Design review: a nanobody against a glutaredoxin domain-containing protein from Bursaphelenchus

One glutamate gives this site its character. It lies on a strand of the target, the only acidic residue in a patch that otherwise offers nonpolar side chains, a glycine, a lysine and a loop histidine. A binder has to satisfy its negative charge while also covering the greasy surface around it. The target is a glutaredoxin domain-containing protein from Bursaphelenchus, and the sequence may be one domain of it. The binder is a nanobody.

Target sequence: MKILFFLAVYSFVGLGLCEDPLIVTTTPVDVEVREEIGKDLDKILTSHKAVLFSKTYCPFSKALKGILGSYKIDDLHIEEVNLRGDMKKVQDELQTHSHIHTVPQFYLNGEFVGNYDKVHKLERDGKLRQILEDAGVVPKH

Starting binder sequence: QVQLVESGGGLVQAGGSLRLSCAASGSTSSMHRMGWYRQAPGKQRELVAAIGKYDNIYYADSVKGRFTLSRDNAKNTVYLQMNSLKPEDTAVYYCNVRRRRNYWGQGTQVTVSS

The predicted pose of the binder on its target:
């Protein structure tokens, strides 16, 4: 009897972006607060050319890592937000920048590229390599 | 730095349409996040729609399906097509461009009569 540990599997198939079960609805926030990325988030985004915000258990985060892993990206930083004590704060700050609360979120030179669906589409359409080259994180051919 | 020229606001009956445009000029060499915020009297300014450097587009839930944001990279201009307008869309609409800091337009009034 070894099927008991698949009870979380069916929740990721239908829902997509690895959201937590209880999503706090946002209240209107001060525009000036959203104009400044939180200092911790800004430090991460400016210290690395490529940043992936991820959760270790998220299937879409893992799939996005697989796509990016095929490119030998220079200076890729992976921030596992579920291993931080301030996960909700980080995701709230990400939402002010990308307008998405969930992971994965991929950034190049501080600019939001997309979630898994967007990056997967770029890869499928053969456009991701050029974007990475233009960002200076893979060698130009 | 960045200068923003907004146009297209006005008065319209409910169910009608308006198109806002915002042209960005100045010392900019690449497109960044651009978008529209709005502020009704007595309320906080809220994000309506935004487009990022990599063409990822966001809409507030209250405008999805009715508003369409587009960008002309050659002109550094964003457009907000507003269809099926409702009285609750009445607000001052502000163009925003984000680079290292936020740049704001002066705002354009949109008034939707019932």
């Amino acid at each position: 009897m070894k099927i008991l540990f698949f009870l979380a599997v069916y929740s990721f198939v239908g829902l997509g972006l690895c959201e937590d079960p209880l999503i706090v609805t946002t209240t209107p926030v001060d525009v000036e607060v959203r104009e400044e990325i939180g200092k911790d988030l800004d430090k991460i985004l400016t210290s690395h050319k490529a940043v992936l915000f991820s959760k270790t258990y998220c299937p879409f985060s893992k799939a996005l890592k697989g796509i990016l892993g095929s490119y030998k990206i220079d200076d890729l930083h992976i921030e596992e937000v579920n291993l931080r004590g301030d996960m909700k704060k980080v995701q709230d700050e990400l939402q002010t920048h990308s307008h998405i609360h969930t992971v994965p979120q991929f950034y190049l030179n501080g600019e939001f590229v997309g979630n898994y669906d967007k990056v997967h589409k770029l890869e499928r359409d053969g456009k991701l390599r050029q974007i990475l080259e233009d960002a200076g994180v893979v060698p130009k051919h | 730095q960045v200068q923003l020229v907004e146009s297209g606001g006005g008065l319209v009956q409910a169910g009608g349409s308006l198109r806002l445009s915002c042209a960005a000029s100045g010392s900019t060499s690449s497109m960044h996040r651009m978008g529209w915020y709005r502020q009704a009297p007595g309320k906080q300014r809220e994000l309506v729609a935004a487009i990022g450097k990599y063409d990822n587009i966001y809409y507030a839930d209250s405008v999805k399906g009715r508003f369409t944001l587009s960008r002309d990279n050659a002109k550094n201009t964003v457009y907000l097509q507003m269809n099926s307008l409702k009285p609750e869309d009445t607000a001052v609409y502000y163009c925003n461009v984000r680079r290292r800091r936020n740049y704001w337009g002066q705002g354009t009034q949109v008034t939707v009569s019932s």

Numbering runs sequentially along each chain, so binder numbers are not those of an antibody scheme. The glutamate is target Glu111. Around it lie Leu108, Phe112, Val113 and Gly114 on strands, Lys118, Ile131 and Ala135 in helices, and His99 in a loop. The starting binder reaches them mainly with its first and second CDR loops. Structures and outcomes alike are computed: each outcome is a predicted change in binding, not a measured one.

The first variant is p.Arg33Ser/p.Tyr54His/p.Asn56Phe. In the starting design, the baseline, binder Arg33 hydrogen-bonds to target His99 and to the backbone of His97. Binder Tyr54 lies against Leu108, Glu111, Val113 and Ile131, and its backbone hydrogen-bonds to Lys118. Binder Asn56 rests on Phe112. Consequence of the three substitutions: strongly weakened binding, as predicted, so the baseline stands. The model finds no trustworthy placement for the variant, so new contacts cannot be read. Serine is probably too short to replace arginine's reach, but the three effects are not separated.

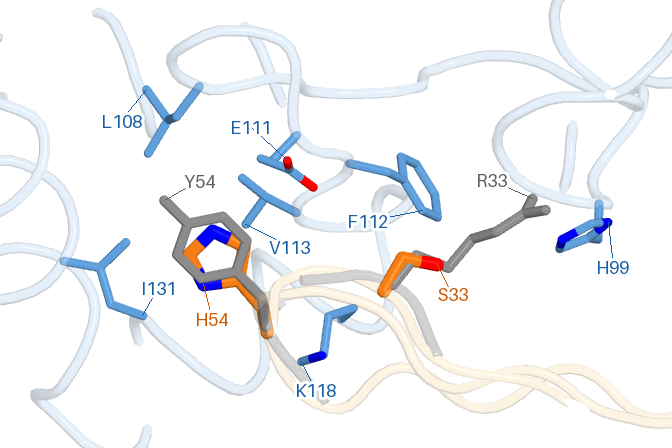
p.Arg33Ser and p.Tyr54His, old side chains gray and new ones orange, laid onto the earlier pose near target residues including His99, Glu111 and Lys118 in blue. Throughout, dashed lines are the polar contacts of just the one model drawn; only those that persist from model to model count as bonds in the text.

The next variant, p.His32Tyr/p.Arg33Asn/p.Tyr54Met, again changes Arg33 and Tyr54, and adds binder His32, which hydrogen-bonds to target Glu111. The prediction is that these substitutions render the binder far less sticky toward the target; the baseline is kept. Once more the placement is too uncertain to give contacts. Asparagine lacks arginine's charge and methionine lacks tyrosine's ring, either of which may hurt, though neither is tested alone.

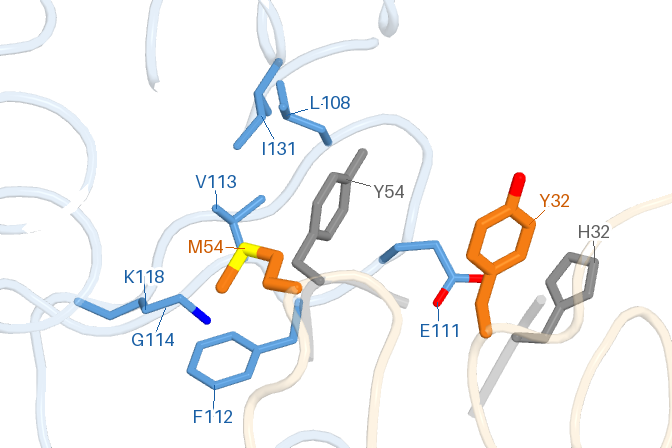
p.His32Tyr and p.Tyr54Met laid onto the earlier pose, with target residues including Leu108, Glu111, Val113 and Ile131.

The variant p.Asn102His changes a residue in the third CDR loop that has no steady contact with the target. If it is introduced, the predicted verdict for binding is improvement, and the variant becomes the baseline. Binder His102 now hydrogen-bonds to target Glu35 and lies against it. Elsewhere, binder Arg33 gains a salt bridge with Glu111 and gives up its hydrogen bond to His99. The likely gain is a polar partner for a glutamate that previously had none at this position.

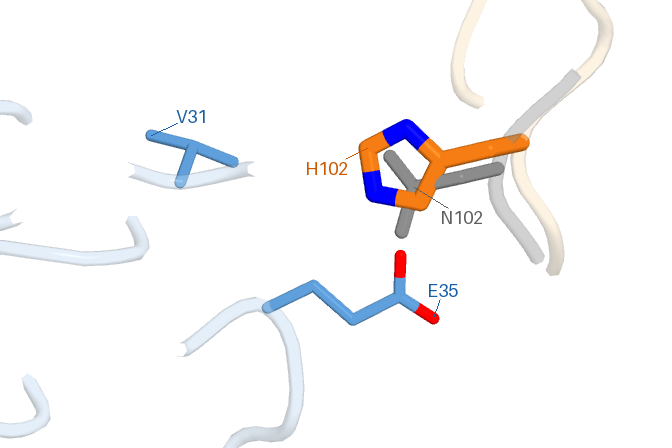
p.Asn102His, with target Val31 and Glu35.

From that baseline comes p.Arg33Glu/p.Ala50Lys/p.Arg100Tyr. Binder Arg33 pairs with target Glu111 and hydrogen-bonds to His97, Ala50 only grazes His99, and Arg100 has no steady contact. Of the two, the baseline and the variant, the better predicted binder is the variant, by a large margin, and it is carried forward. The pose shifts. Lys50 hydrogen-bonds to His99 and rests on it, while Glu33 and Tyr100 hold no steady contact. Binder Arg98 now forms the salt bridge with Glu111, and Asn56 hydrogen-bonds to the backbone of Phe112. A plausible reason is that the positive charge facing Glu111 is kept while His99 gains a polar partner, but the three substitutions share the credit.

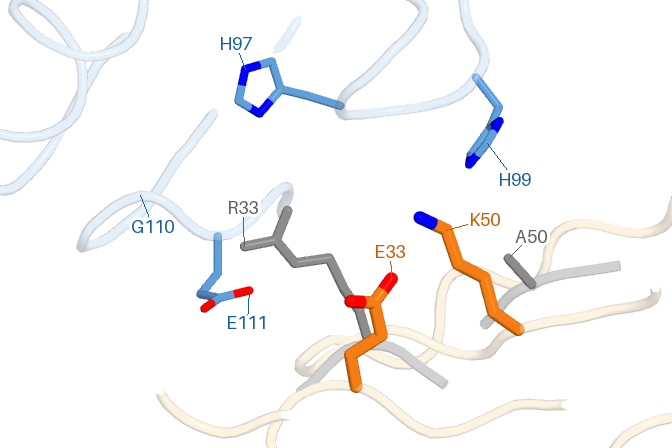
p.Arg33Glu and p.Ala50Lys, with target His97, His99, Gly110 and Glu111.

Next is p.Lys53Arg/p.Tyr54Trp/p.Tyr58Leu. Binder Lys53 lies against target Glu111, Tyr54 covers its patch of Leu108, Glu111, Val113 and Ile131, and Tyr58 rests on His99. Consequence of the combination: strongly weakened binding, by prediction, and the baseline holds. No dependable pose emerges. Arginine keeps lysine's charge, so the larger tryptophan or the loss of the ring at 58 is the likelier trouble, without proof of which.

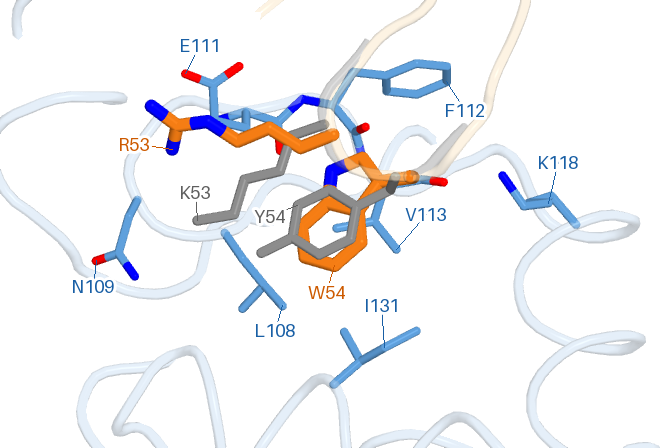
p.Lys53Arg and p.Tyr54Trp laid onto the earlier pose, with target residues including Leu108, Glu111, Lys118 and Ile131.

The variant p.Asn56Tyr replaces a small polar residue that rests on target Phe112 and hydrogen-bonds to the backbones of Phe112 and Val113 and to Lys118. The prediction is that it renders the binder less sticky toward the target, and the baseline is unchanged. The pose shifts, and Tyr56 spreads over Ile100, Phe112, Gly114 and Lys118 without those hydrogen bonds. Binder Glu33 also comes close to Glu111, where like charges repel. Wider aromatic contact apparently does not repay the lost polar ones.

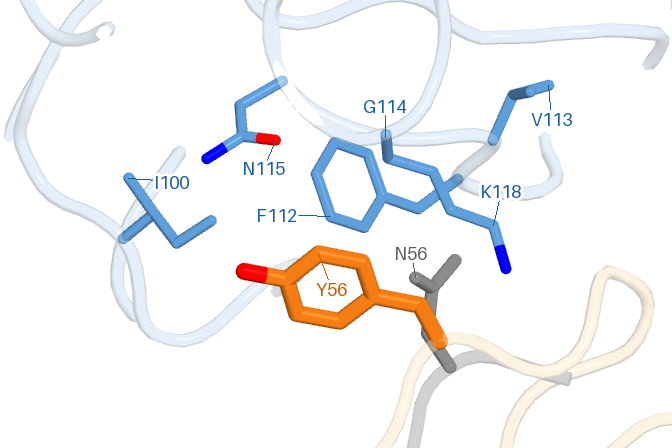
p.Asn56Tyr, with target residues including Ile100, Phe112, Gly114 and Lys118.

In p.Tyr54Asp/p.Asn56Thr/p.Arg98Lys, the substitutions touch the Tyr54 patch, the Asn56 hydrogen bonds and the salt bridge from binder Arg98 to target Glu111. If they are introduced, the predicted verdict for binding is severe impairment; the baseline remains. The variant's position is not resolved with confidence. Aspartate would bring a negative charge and no ring to a site near Glu111, a probable handicap, though its share of the loss is unknown.

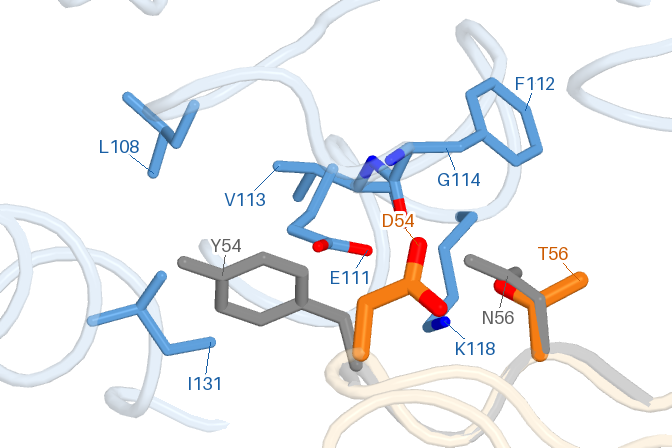
p.Tyr54Asp and p.Asn56Thr laid onto the earlier pose, with target residues including Glu111, Phe112, Val113 and Lys118.

The variant p.Asp55Ala changes a second-loop residue that only skims target Lys118. Of the two, the baseline and the variant, the better predicted binder is the baseline, by a wide margin. Alanine skims Lys118 in the same way, so the contacts do not explain the size of the drop. Losing a negative charge near a lysine is one possible factor.

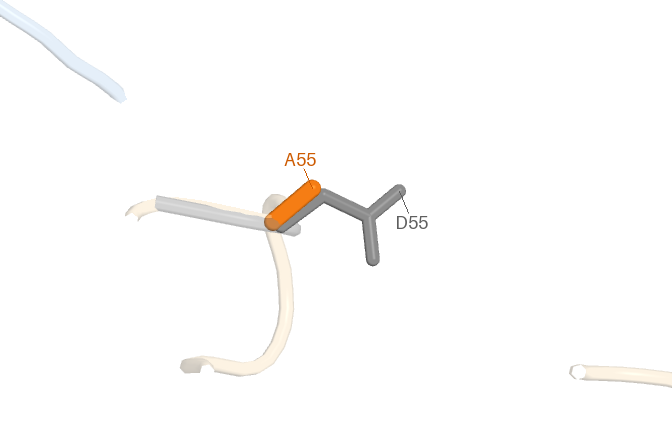
p.Asp55Ala, with no target residue close enough to be drawn.

Next comes p.His32Tyr/p.Lys50Ala/p.Lys53Arg. Binder His32 hydrogen-bonds to target Glu111 and lies against it, as Lys53 does without the bond, while Lys50 bonds to His99. Consequence of this variant: strongly weakened binding, as modelled, with the baseline retained. Tyr32 and Arg53 still touch Glu111, but Ala50 scarcely reaches His99. In the shifted pose Glu33 bonds to His99, while Tyr54 leaves Glu111 and Asn56 loses Phe112. The loss of lysine's polar reach at 50 may contribute, within a wider rearrangement.

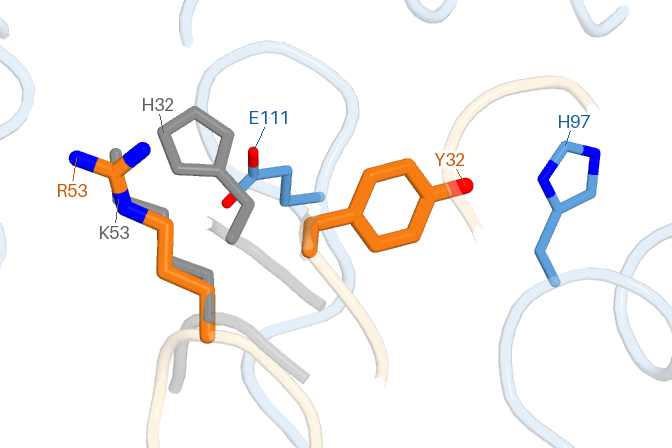
p.His32Tyr and p.Lys53Arg, with target His97 and Glu111.

The variant p.Lys50Tyr tests that position alone, where lysine hydrogen-bonds to target His99 and rests on it. The prediction is that it renders the binder far less sticky toward the target, so the baseline stays. Tyr50 still covers His99 but without the hydrogen bond. Binder Asn56 loses its bonds to the Val113 backbone and Lys118, and Glu33 sits near Glu111. Lysine's charge and polar contact seem to matter more here than an aromatic surface.

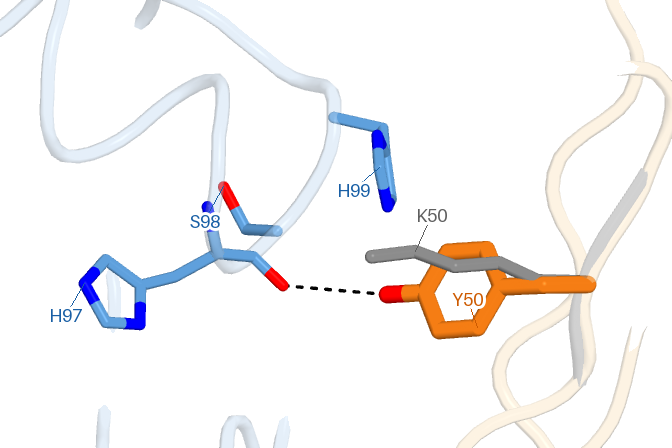
p.Lys50Tyr, the old binder laid onto the new pose, with target His97, Ser98 and His99.

The variant p.Asp55Thr returns to the residue that skims target Lys118. If it is introduced, the predicted verdict for binding is severe impairment, and the baseline is not replaced. The pose is too doubtful to show what Thr55 touches. Threonine is polar but uncharged, so the result fits a role for the negative charge without establishing one.

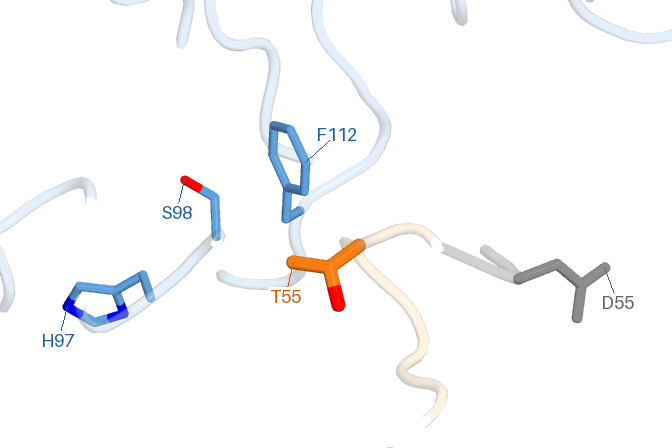
p.Asp55Thr laid onto the earlier pose, with target His97, Ser98 and Phe112.

The variant p.Arg98Tyr removes the third-loop arginine that forms a salt bridge with target Glu111. Of the two, the baseline and the variant, the better predicted binder is the baseline, by far. Tyr98 makes no steady contact with the target. Tyrosine has no positive charge to offer the glutamate, which is the likely cost.

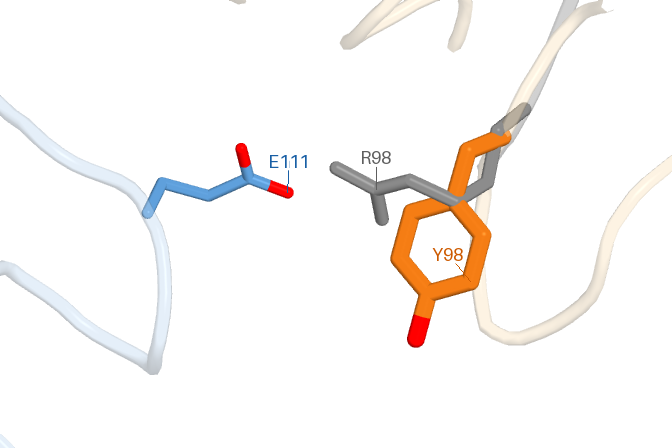
p.Arg98Tyr, with target Glu111.

The variant p.Tyr58Leu isolates a residue that rests on target His99. Consequence of the substitution: strongly weakened binding, according to the model, and the baseline survives. Leu58 still rests on His99, so the contact itself is not what disappears. Leucine lacks both the aromatic ring and the hydroxyl, and one or both may be needed.

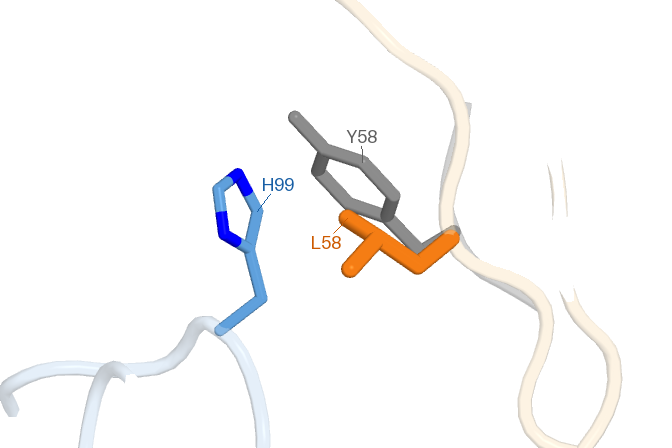
p.Tyr58Leu, with target His99.

In p.Lys53Glu/p.Tyr54Ile/p.Tyr58Leu, binder Lys53 again starts against target Glu111, Tyr54 over its patch and Tyr58 on His99. The prediction is that the variant is far less sticky toward the target; the baseline persists. No reliable pose is available. Glu53 would probably set like charges against each other, but p.Tyr58Leu is already costly alone, so the blame cannot be divided.

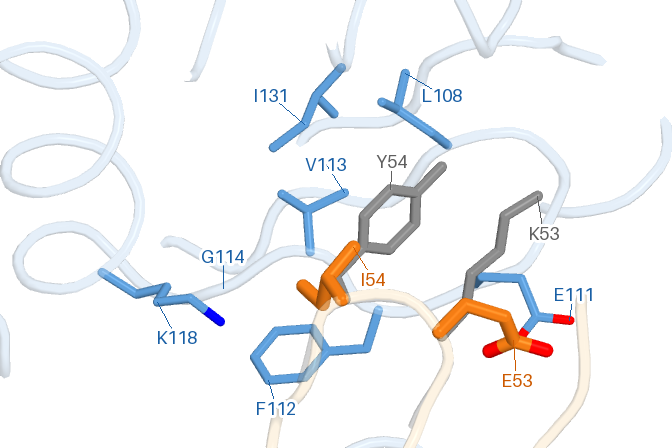
p.Lys53Glu and p.Tyr54Ile laid onto the earlier pose, with target residues including Leu108, Glu111, Val113 and Ile131.

The variant p.Asn56Gln keeps the amide of binder Asn56 but lengthens the side chain. If it is introduced, the predicted verdict for binding is severe impairment, and the baseline carries on. Gln56 still rests on target Phe112 and bonds to its backbone, but the bonds to the Val113 backbone and Lys118 are gone. The pose shifts, and Glu33 again nears Glu111. The extra length probably upsets a close fit, though the contacts do not show why glutamine fares worse than tyrosine.

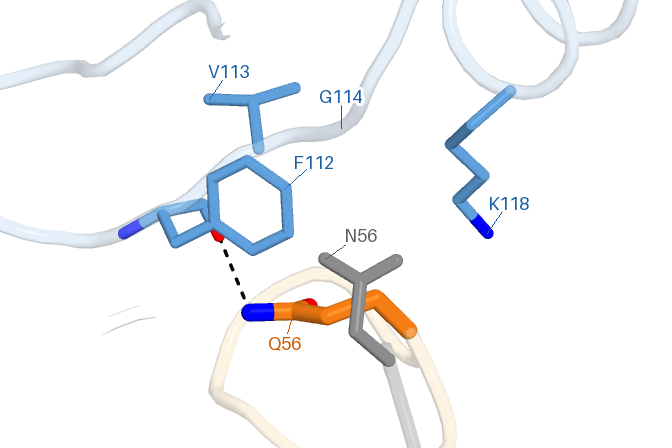
p.Asn56Gln, with target Phe112, Val113, Gly114 and Lys118.

The variant p.Asp55His/p.Tyr58Met/p.Arg98Leu alters the residue skimming target Lys118, the ring on His99 and the salt bridge to Glu111. Of the two, the baseline and the variant, the better predicted binder is the baseline, by a large margin. The variant has no settled placement. Leucine cannot pair with Glu111, a likely part of the loss, but the other two substitutions may add to it.

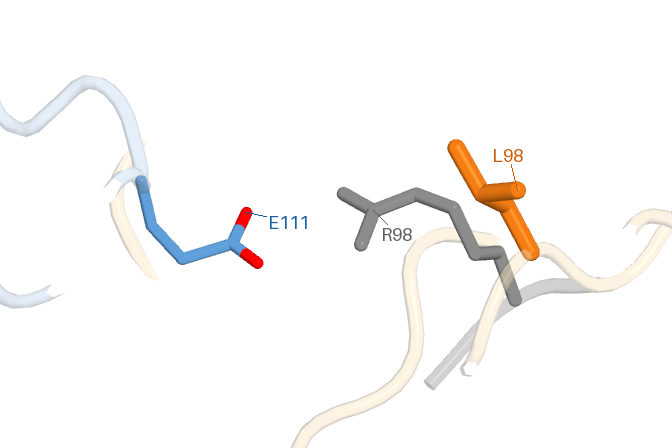
p.Arg98Leu laid onto the earlier pose, with target Glu111.

The variant p.Asp55Tyr puts a large ring where aspartate skims target Lys118. Consequence of the substitution: strongly weakened binding, in prediction, with the baseline still in place. The pose shifts and Tyr55 finds no steady contact. Bulk and the missing negative charge are both possible causes.

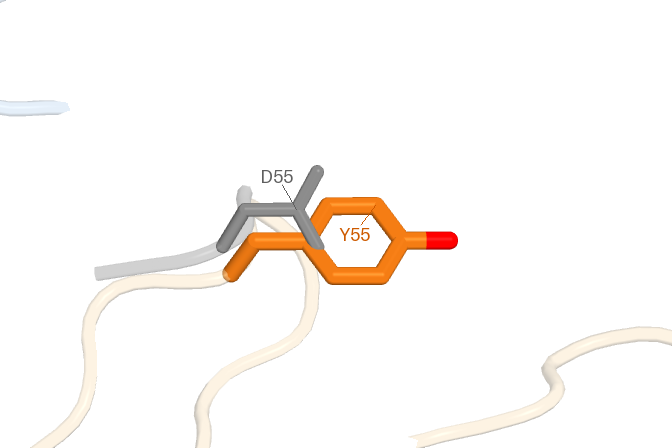
p.Asp55Tyr, with no target residue close enough to be drawn.

The variant p.Tyr54Trp/p.Tyr58Asn/p.Arg98His changes the binder's Tyr54 patch, its ring on target His99 and its salt bridge to Glu111. The prediction is that it is far less sticky toward the target, and the baseline is kept. Its pose cannot be trusted for contacts. Asparagine removes the ring at 58, and histidine is a less dependable positive charge than arginine; either could contribute.

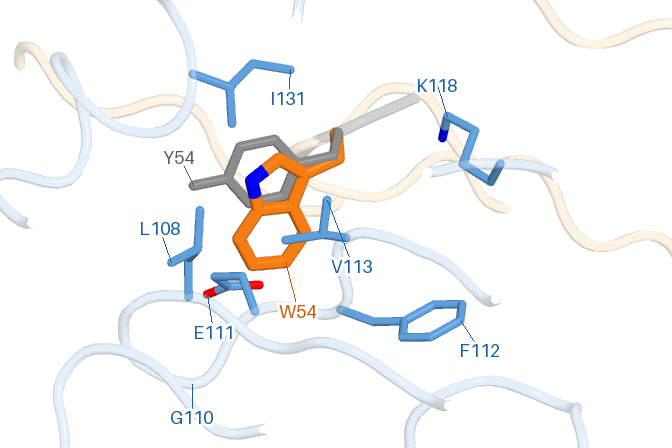
p.Tyr54Trp laid onto the earlier pose, with target residues including Leu108, Glu111, Lys118 and Ile131.

The best design overall is therefore the variant that first brings in Glu33, Lys50 and Tyr100, on top of His102. It is predicted to bind far better than the starting design, and its modelled interface is held with moderate confidence.

Final binder sequence: QVQLVESGGGLVQAGGSLRLSCAASGSTSSMHEMGWYRQAPGKQRELVAKIGKYDNIYYADSVKGRFTLSRDNAKNTVYLQMNSLKPEDTAVYYCNVRRYRHYWGQGTQVTVSS

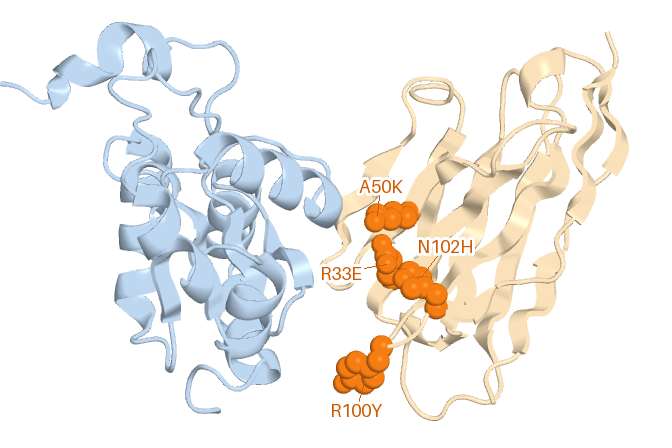
The whole final complex, target pale blue and binder pale orange, with the side chains that differ from the start as orange spheres.

What this target wants, so far as the predictions show, is positive charge for Glu111, a polar partner for His99 and a well-fitted second loop. Arginine at binder position 98 is favored for its salt bridge with Glu111; the lone tyrosine substitution is costly, and lysine, leucine and histidine fail only in company. Lysine is favored at 50, where tyrosine alone is far worse despite still covering His99. Tyrosine is favored at 58, since leucine keeps the contact but not the predicted binding.

Position 56 favors asparagine, small and polar: tyrosine costs plainly and glutamine heavily. Position 55 favors aspartate, as alanine, threonine and tyrosine each fail alone, although its contact with Lys118 is too slight to explain this fully. Tyr54 covers the most surface, and every variant that replaces it is far worse, but always alongside other substitutions, so keeping it is prudent rather than proven. The same caution applies to His32 and Lys53 beside Glu111.

His102 helps when introduced alone, though its contact with Glu35 does not feature in the final interface. The separate merits of Glu33 and Tyr100 remain unknown. The predictions advise against removing positive charge that faces Glu111, letting Glu33 drift toward it, or trading a fitted polar side chain for sheer bulk.